The target is the UPF0235 protein GX616_19675 from Planctomycetota, possibly just one domain of it.

Target sequence: MIQLSQQGDDVLLPVKVVPKSSRDKIVGELDGALKITVAAAPEKGAANDAVCKLLAKALGLRASQVTVETGHGSPRKTIRISGVSLDTVCGGLPIGKT

Starting binder: GDEDEDEDEILFDKFEEIARRYYISKGKSPERAEKLAYRYYAKNSDNKRETYAEIKENPELLEEEAEEDEEEED

Co-folded model of the target and the binder:
Amino acid sequence: MIQLSQQGDDVLLPVKVVPKSSRDKIVGELDGALKITVAAAPEKGAANDAVCKLLAKALGLRASQVTVETGHGSPRKTIRISGVSLDTVCGGLPIGKT
Amino acid sequence: GDEDEDEDEILFDKFEEIARRYYISKGKSPERAEKLAYRYYAKNSDNKRETYAEIKENPELLEEEAEEDEEEED
Repeated sequence: MIQLSQQGDDVLLPVKVVPKSSRDKIVGELDGALKITVAAAPEKGAANDAVCKLLAKALGLRASQVTVETGHGSPRKTIRISGVSLDTVCGGLPIGKT
Repeated sequence: GDEDEDEDEILFDKFEEIARRYYISKGKSPERAEKLAYRYYAKNSDNKRETYAEIKENPELLEEEAEEDEEEED
């Protein structure tokens, strides 16, 4: 079960990133986080950018609404998604209902 | 995909488990160990299957990243 939280008008989404995969993909729940694969290497923020773009596209948001809050150099990152509700995030991603 | 894409995920997960255990045995916190595993994989994943096989047989190769981590004490 993913531990999403609402912080004001923002949602904090924990993710687990697999870098240098064959493609960018939102996989599903893994150990309390949303597992995401990206083709980008984790250098110079490329993986972070790829994760944010993938999530923004999946939720129909602008790129500016999705940022990495913590874990910039870690496979476990907290993503801040602005201007959405928990229900919107849960409905737009392959995560179990909570 | 069924097999190819899942294999990349599984291979990283298996690698990470071995690497995390190694770094934890060297005194790293679980969170730090996970970060170090990620960094090693990033530098050494030209051939993911070969990388996993190498550290499975020779986990001491992982020590290279642990030594660098001592310089990042923040």

Nothing here is measured: every structure and every effect on binding is a computed prediction.

Problem. The template, meaning the best binder so far, is initially the starting one. Its loop residue D4 makes no lasting contact, and K35 in helix 2 rests on target G73. If it acquires D4T and K35E, which way is binding predicted to move?

Solution. Probably nowhere, and the template stays. T4 is also free of the target, while E35 lies against target G73 and S74. This stretch of target loop appears to accept either charge.

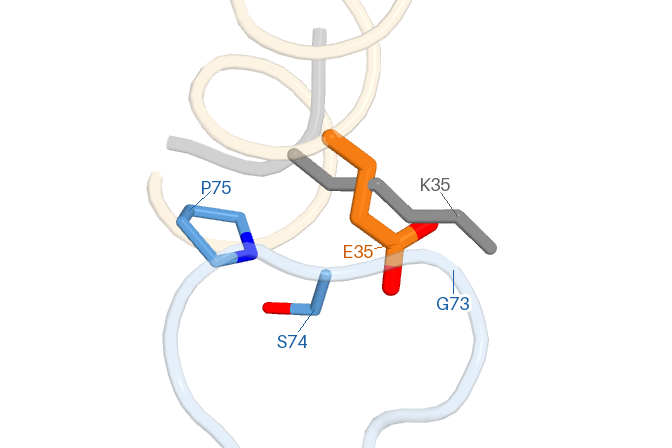
K35E beside target G73, S74 and P75, with the old side chain gray, the new one orange and target residues blue. In every panel, a dashed line is a polar contact in that particular model; the description keeps to bonds found in a majority of the models.

Problem. Binder R39, in helix 2, has no stable contact with the target. Does R39H deserve priority when choosing binders to make?

Solution. Not particularly: predicted binding is about the same, so the template stands. H39 packs against target P42 and hydrogen-bonds to its backbone. Binder S45 gains packing on target K20, but binder E34 loses it on target R76, so the changes may cancel.

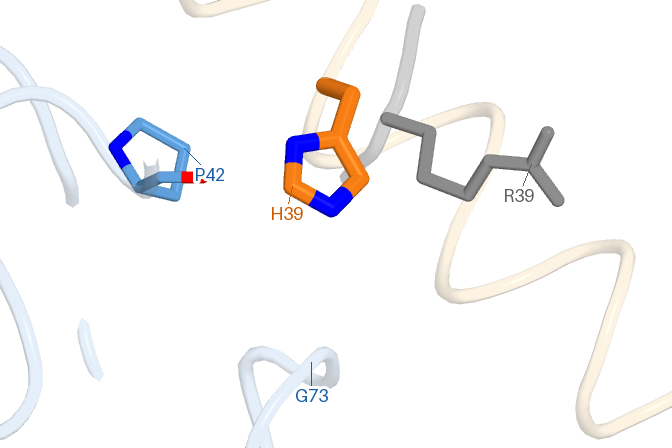
R39H with target P42 and G73.

Problem. Binder D8 in helix 1 grazes target S21 and S22. In helix 2, E34 forms a salt bridge with target R76, and Y38 lies against target P19, P42 and G73 through P75. Assume D8L, E34Y and Y38K are introduced. Is binding predicted to drop?

Solution. Yes, and the candidate is set aside. It has no reliable modelled pose, so its contacts are unknown. Aromatic rings pack well against proline, making the loss of Y38 a plausible cause, though the salt bridge is removed too.

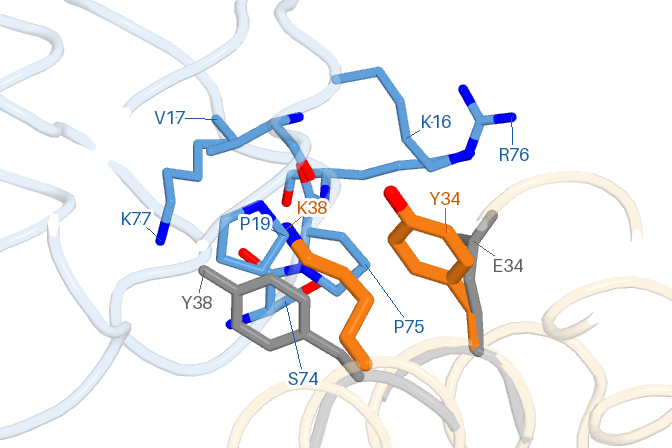
Y38K and E34Y laid onto the template's pose, near target P19, P75 and R76.

Problem. In binder helix 1, E5 forms salt bridges with target R23 and K25, while E9 pairs with target K35 and lies on V27 and T37. L61 in helix 4 is off the interface. With E5P, E9V and L61K, where does predicted binding go?

Solution. Upward, and all three mutations enter the template. P5 rests on target K25, V9 lightly touches target V18, V27, L30, K35 and T37, and K61 makes no contact. Binder D8 gains a hydrogen bond to target S22. Valine may suit this largely nonpolar strand surface better than glutamate, and proline is often comfortable at a helix start, but no mutation can be credited separately.

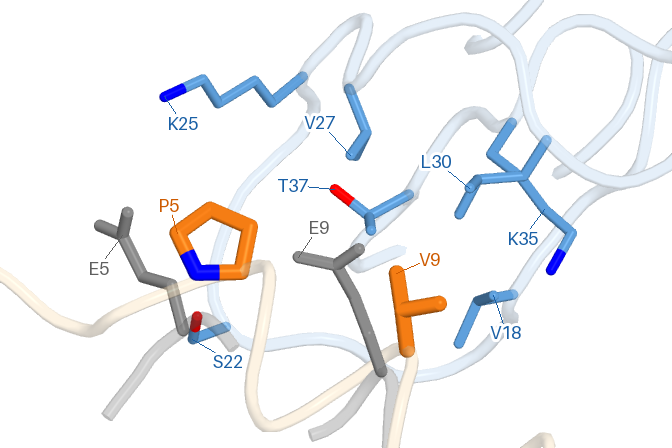
E9V and E5P facing target V18, K25, V27, L30, K35 and T37.

Problem. Binder A42 in helix 2 sits against target P19 and P42, and E73 in the tail brushes target G73. Should A42R with E73Y be a priority?

Solution. There is no special reason, as computed binding holds level, and neither is kept. R42 retains both proline contacts, perhaps through its aliphatic stem. Y73 meets target E43, and binder D74 gains backbone hydrogen bonds to target G45 and A46, but binder Y38 loses target P42.

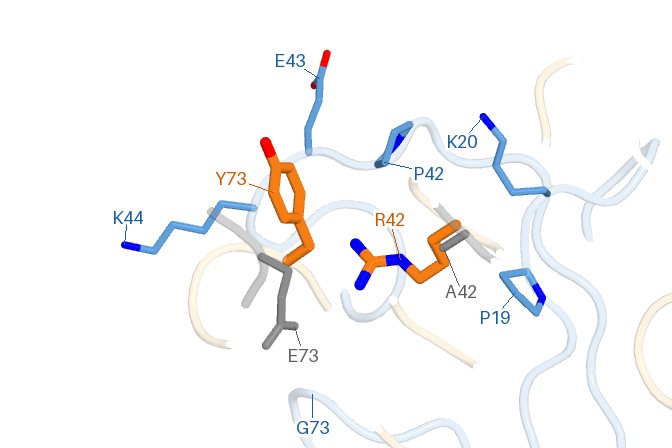
A42R and E73Y near target P19, P42, E43 and G73.

Problem. Binder loop residues D2, S45 and E73 only skim target R23, K20 and G73, respectively. Suppose they undergo D2N, S45A and E73Q. Is binding expected to fall?

Solution. No, it is predicted to stay level, and the template is unchanged. A45 packs on target K20, while N2 and Q73 make no lasting contact. The original touches probably contribute little.

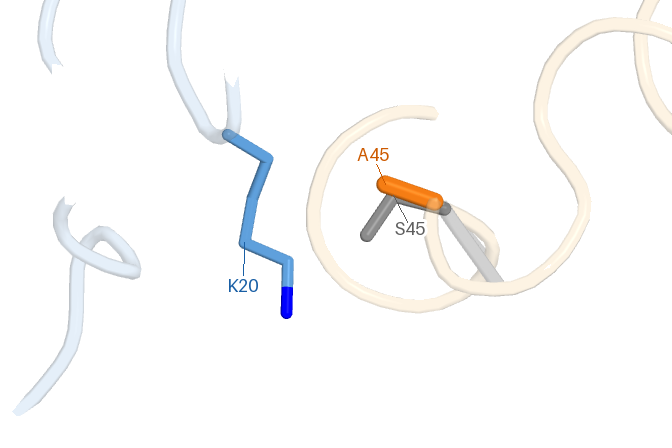
S45A beside target K20.

Problem. In binder helix 2, K35 still rests on target G73 and R39 has no partner. If the template acquires K35E and R39H together, which way does modelled binding move?

Solution. Up, and both are carried forward. E35 covers target G73 and S74, while H39 packs on target P42 and hydrogen-bonds to the backbone of G73. Binder E34 loses contact with target P75. The two new residues, a helical turn apart, may settle jointly against these loops. Each appeared earlier without benefit, so the gain could depend on their pairing or on the updated template.

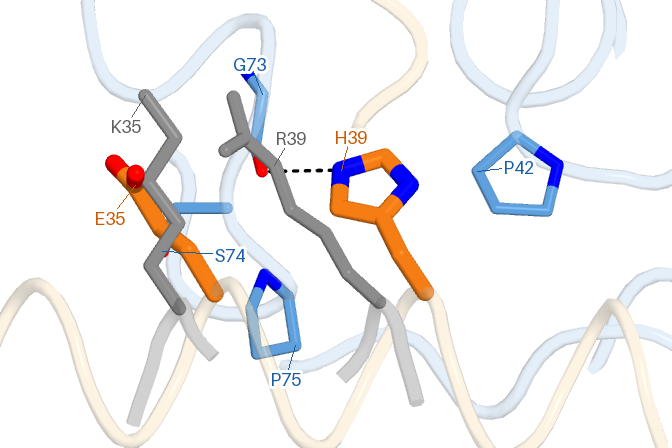
K35E and R39H against target P42, G73, S74 and P75.

Problem. Binder T51 in helix 3 and A66 in a loop make no regular contact with the target. Are T51I and A66L worth prioritizing?

Solution. Not especially: predicted binding is essentially unchanged, and neither is adopted. Both new side chains stay off the target, so their extra hydrophobic surface presumably adds nothing to the interface.

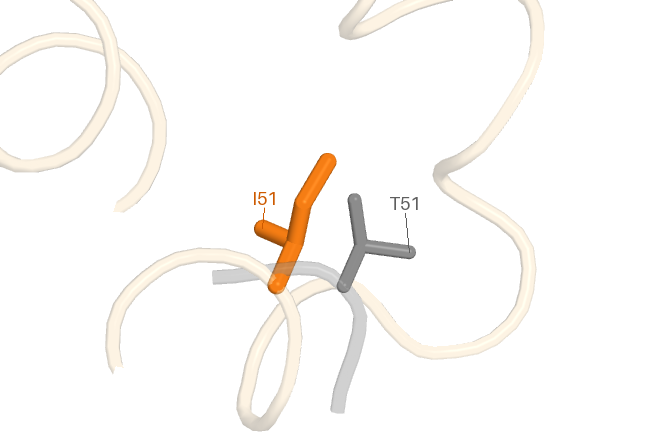
T51I, with no target residue near enough to draw.

Problem. In the binder's loops, E3 grazes target S22 and R23, S45 lies against target K20, and N47 has no partner. Assume E3N, S45A and N47R are made. Is binding predicted to weaken?

Solution. No, it is predicted to rise, and all three join the template. N3 brushes target S22, A45 keeps the K20 contact, and R47 remains free. Binder E34 regains target P75. These small shifts do not explain the gain, and S45A has already appeared in a neutral candidate.

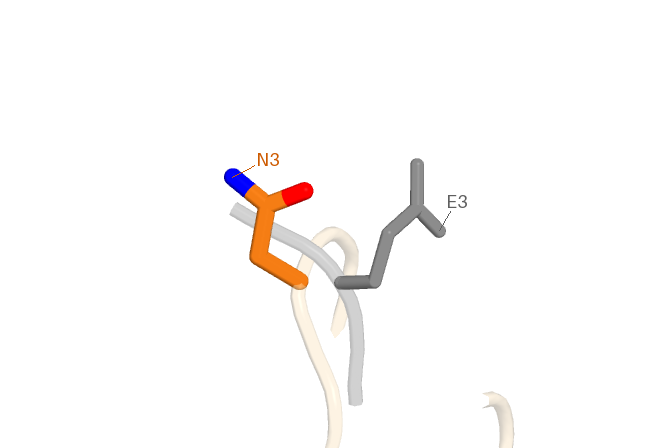
E3N, with no target residue close enough to show.

Problem. Binder D6, in helix 1, only just reaches target V27. Given D6E alone, in which direction is binding expected to go?

Solution. Upward, so E6 becomes part of the template. It packs against target V27, probably because the extra methylene adds reach and nonpolar surface without altering the charge. Binder F12 also gains target P75, and binder D8 moves its side-chain hydrogen bond from target S22 to S21.

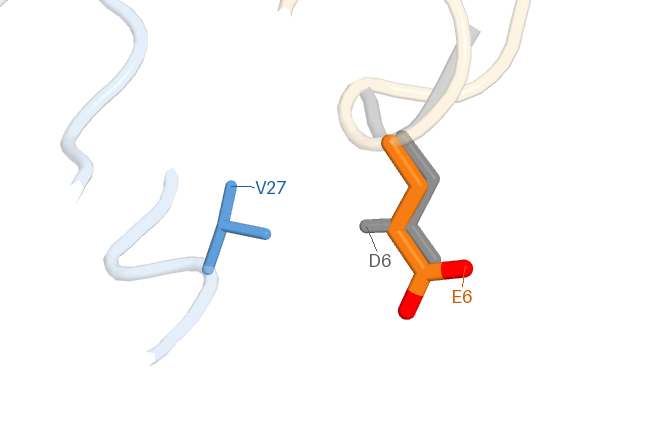
D6E next to target V27.

Problem. Binder A42 nestles against target P19 and P42, while E65 in helix 4 is away from the interface. Should a candidate with A42G and E65D be prioritized?

Solution. No, predicted binding falls sharply, and the template stays. G42 makes only glancing contact with target P19, K20 and P42, D65 makes none, and binder V9 loses target V27. Glycine removes the methyl group against the prolines and tends to loosen helices, making it the likelier cause.

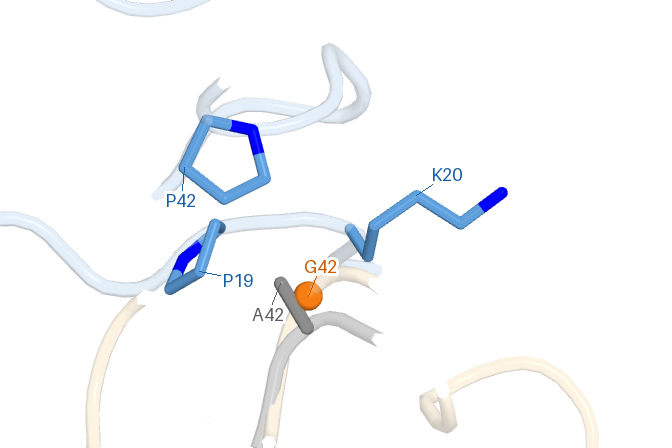
A42G near target P19, K20 and P42.

Problem. Binder V9 packs on target V18, V27 and K35, and A42 on target P19 and P42. The binder's terminal D74 now hydrogen-bonds extensively to the target backbone from P42 through A47, and also to S74 and K77. Suppose V9A, A42M and D74N are introduced. Does computed binding drop?

Solution. Yes, and none is kept. A9 reaches only target V18, and M42 only P19. N74 retains backbone bonds to target E43, A46 and A47 but loses those to K44 and G45, among others. Aspartate's charge may better suit the backbone amides where this target helix begins, although any of the three mutations could be responsible.

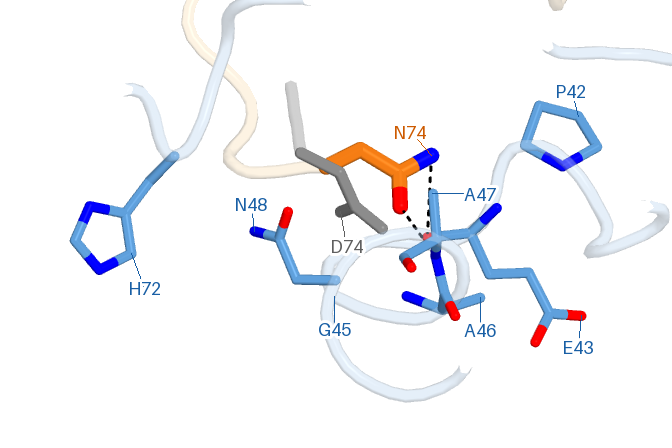
D74N among target P42, E43, G45, A46, A47 and H72.

Problem. Binder G1, at the chain's start, skims target K20 and S22, and L62 in helix 4 has no target partner. With G1S and L62F, which way does predicted binding shift?

Solution. Downward, so the template stands. Neither new residue holds a contact, and binder K48 loses its hydrogen bond to the backbone of target K20. The bulkier phenylalanine might disturb the binder's own packing, but that is conjecture.

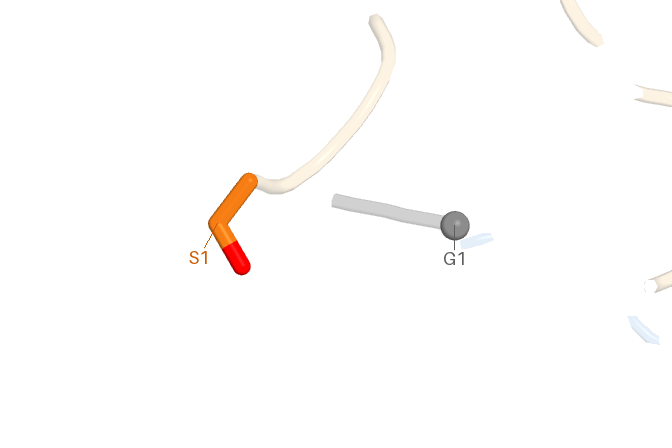
G1S with the old binder laid onto the new pose and no target residue in range.

Problem. Binder I55 lies in helix 3 without lasting target contact. Does I55L merit priority?

Solution. No, modelled binding is far weaker, and I55 stays. L55 is also off the target. Binder Y41 gains target V18 and binder D8 loses its bond to target S21, which hardly explains so large a fall. Isoleucine's branching may help hold the binder's helices in position.

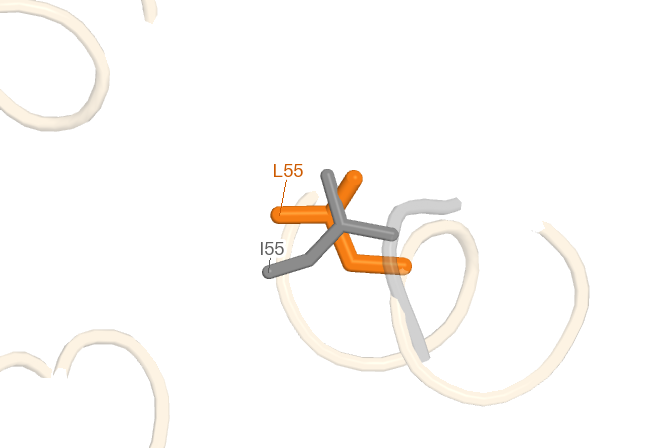
I55L, too far from the target for any of its residues to be drawn.

Problem. Binder P5 rests on target R23, K25 and T37, V9 on target V18, V27 and K35, and Y38 on target P19, P42 and G73 through P75. Assume P5Q, V9W and Y38K are introduced. Is a drop in binding predicted?

Solution. Yes, a large one, and the candidate is discarded. No trustworthy pose emerges. Tryptophan may be too big for the site valine occupies. Y38K is also common to both candidates that lack a dependable pose, which casts suspicion on it without isolating its effect.

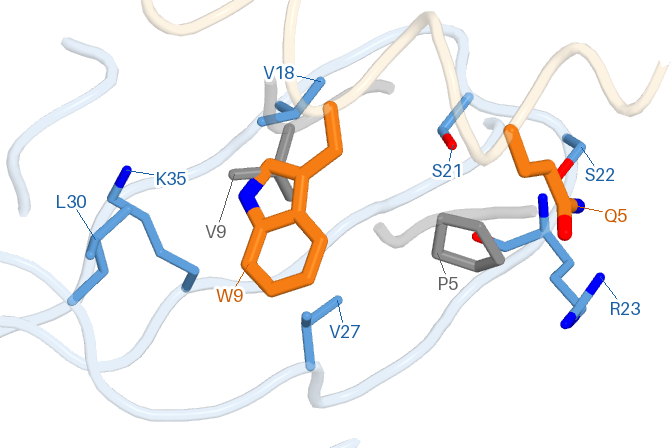
V9W and P5Q laid onto the template's pose, near target V18, R23, V27 and K35.

Problem. Binder E16 in helix 1 and E34 in helix 2 form salt bridges with target K16 and R76, respectively, while D74 grips the target backbone around E43 through A47. If the template acquires E16D, E34F and D74L, where is binding expected to move?

Solution. Down, and the template is retained. D16 keeps its salt bridge, F34 trades its own for packing on target P75 and R76, and L74 loses all lasting contact. Leucine's side chain cannot accept hydrogen bonds, a likely cost here, though the missing salt bridge may matter too.

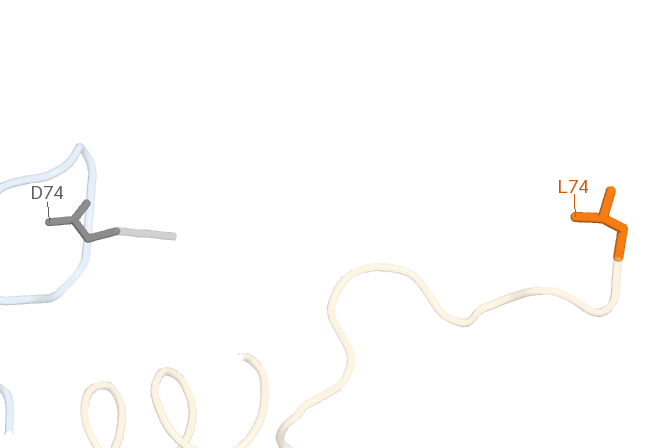
D74L with the old binder laid onto the new pose and no target residue near enough to draw.

Problem. Binder A42 touches target P19 and P42, and L62 remains off the interface. Should A42G with L62F be given priority?

Solution. No, predicted binding falls steeply, and neither is adopted. G42 again only grazes the target and F62 makes no contact. As in the other L62F candidate, binder K48 loses its bond to target K20. Both A42G candidates fare very poorly, whereas arginine is tolerated there, suggesting that position 42 needs a side chain.

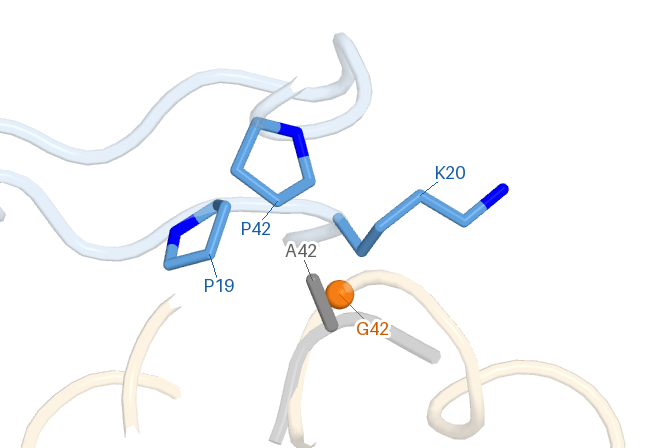
A42G facing target P19, K20 and P42.

Problem. Binder E60, in helix 4, has no regular target contact. Suppose E60G is introduced. Is binding predicted to decline?

Solution. No, it is expected to stay level, and the template keeps E60. G60 makes no contact either, so glycine seems tolerable at this position away from the interface.

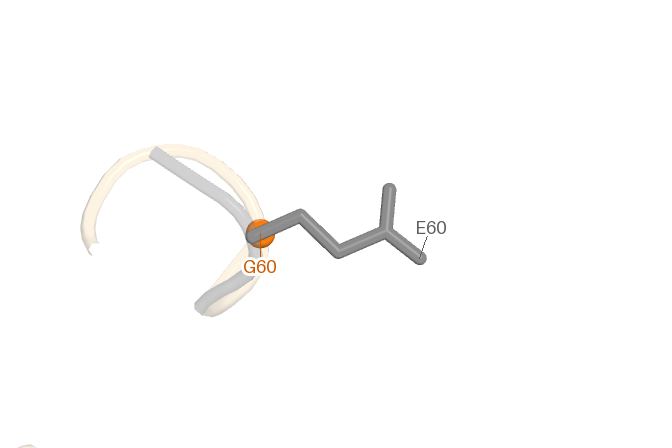
E60G, with no target residue nearby to show.

The best design overall is the template completed by D6E. It carries E3N, E5P, D6E, E9V, K35E, R39H, S45A, N47R and L61K, has a confidently modelled interface, and is predicted to bind far better than the start.

Final binder: GDNDPEEDVILFDKFEEIARRYYISKGKSPERAEELAYHYYAKNADRKRETYAEIKENPEKLEEEAEEDEEEED

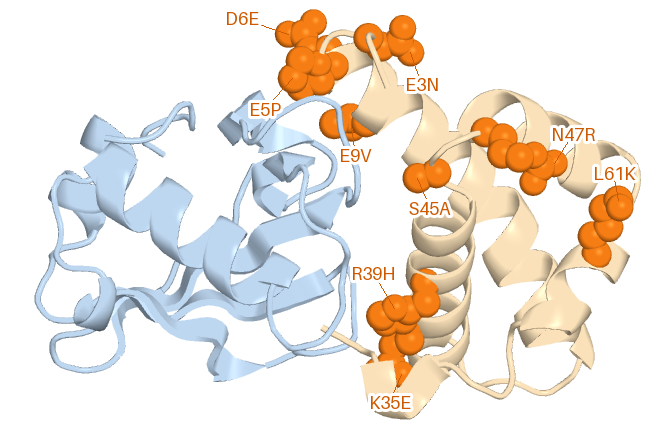
The whole final complex, with the target pale blue, the binder pale orange and side chains that differ from the start as orange spheres.

Along binder helix 1, the predictions favor compact nonpolar side chains, P5 and V9, against the target's strands, with E6 long enough to reach target V27 and the F12 ring on target V18 and P75. In helix 2 they favor aromatic Y38 and a side chain at 42, for which alanine suffices, against target P19 and P42, with E35 and H39 together along the G73 loop.

The favored design also keeps polar partners: binder D8 for target S21 and S22, acidic binder residues 13, 16 and 34 for target K35, K16 and R76, binder K48 for the backbone of target K20, and binder D74 for the backbone around target E43 through A47. Their individual worth is not established.

The predictions argue against glycine at binder position 42 and leucine at 55. Less certainly, since these changes always come with others, they also disfavor lysine at 38, alanine or tryptophan at 9, phenylalanine at 62 and an uncharged side chain at 74.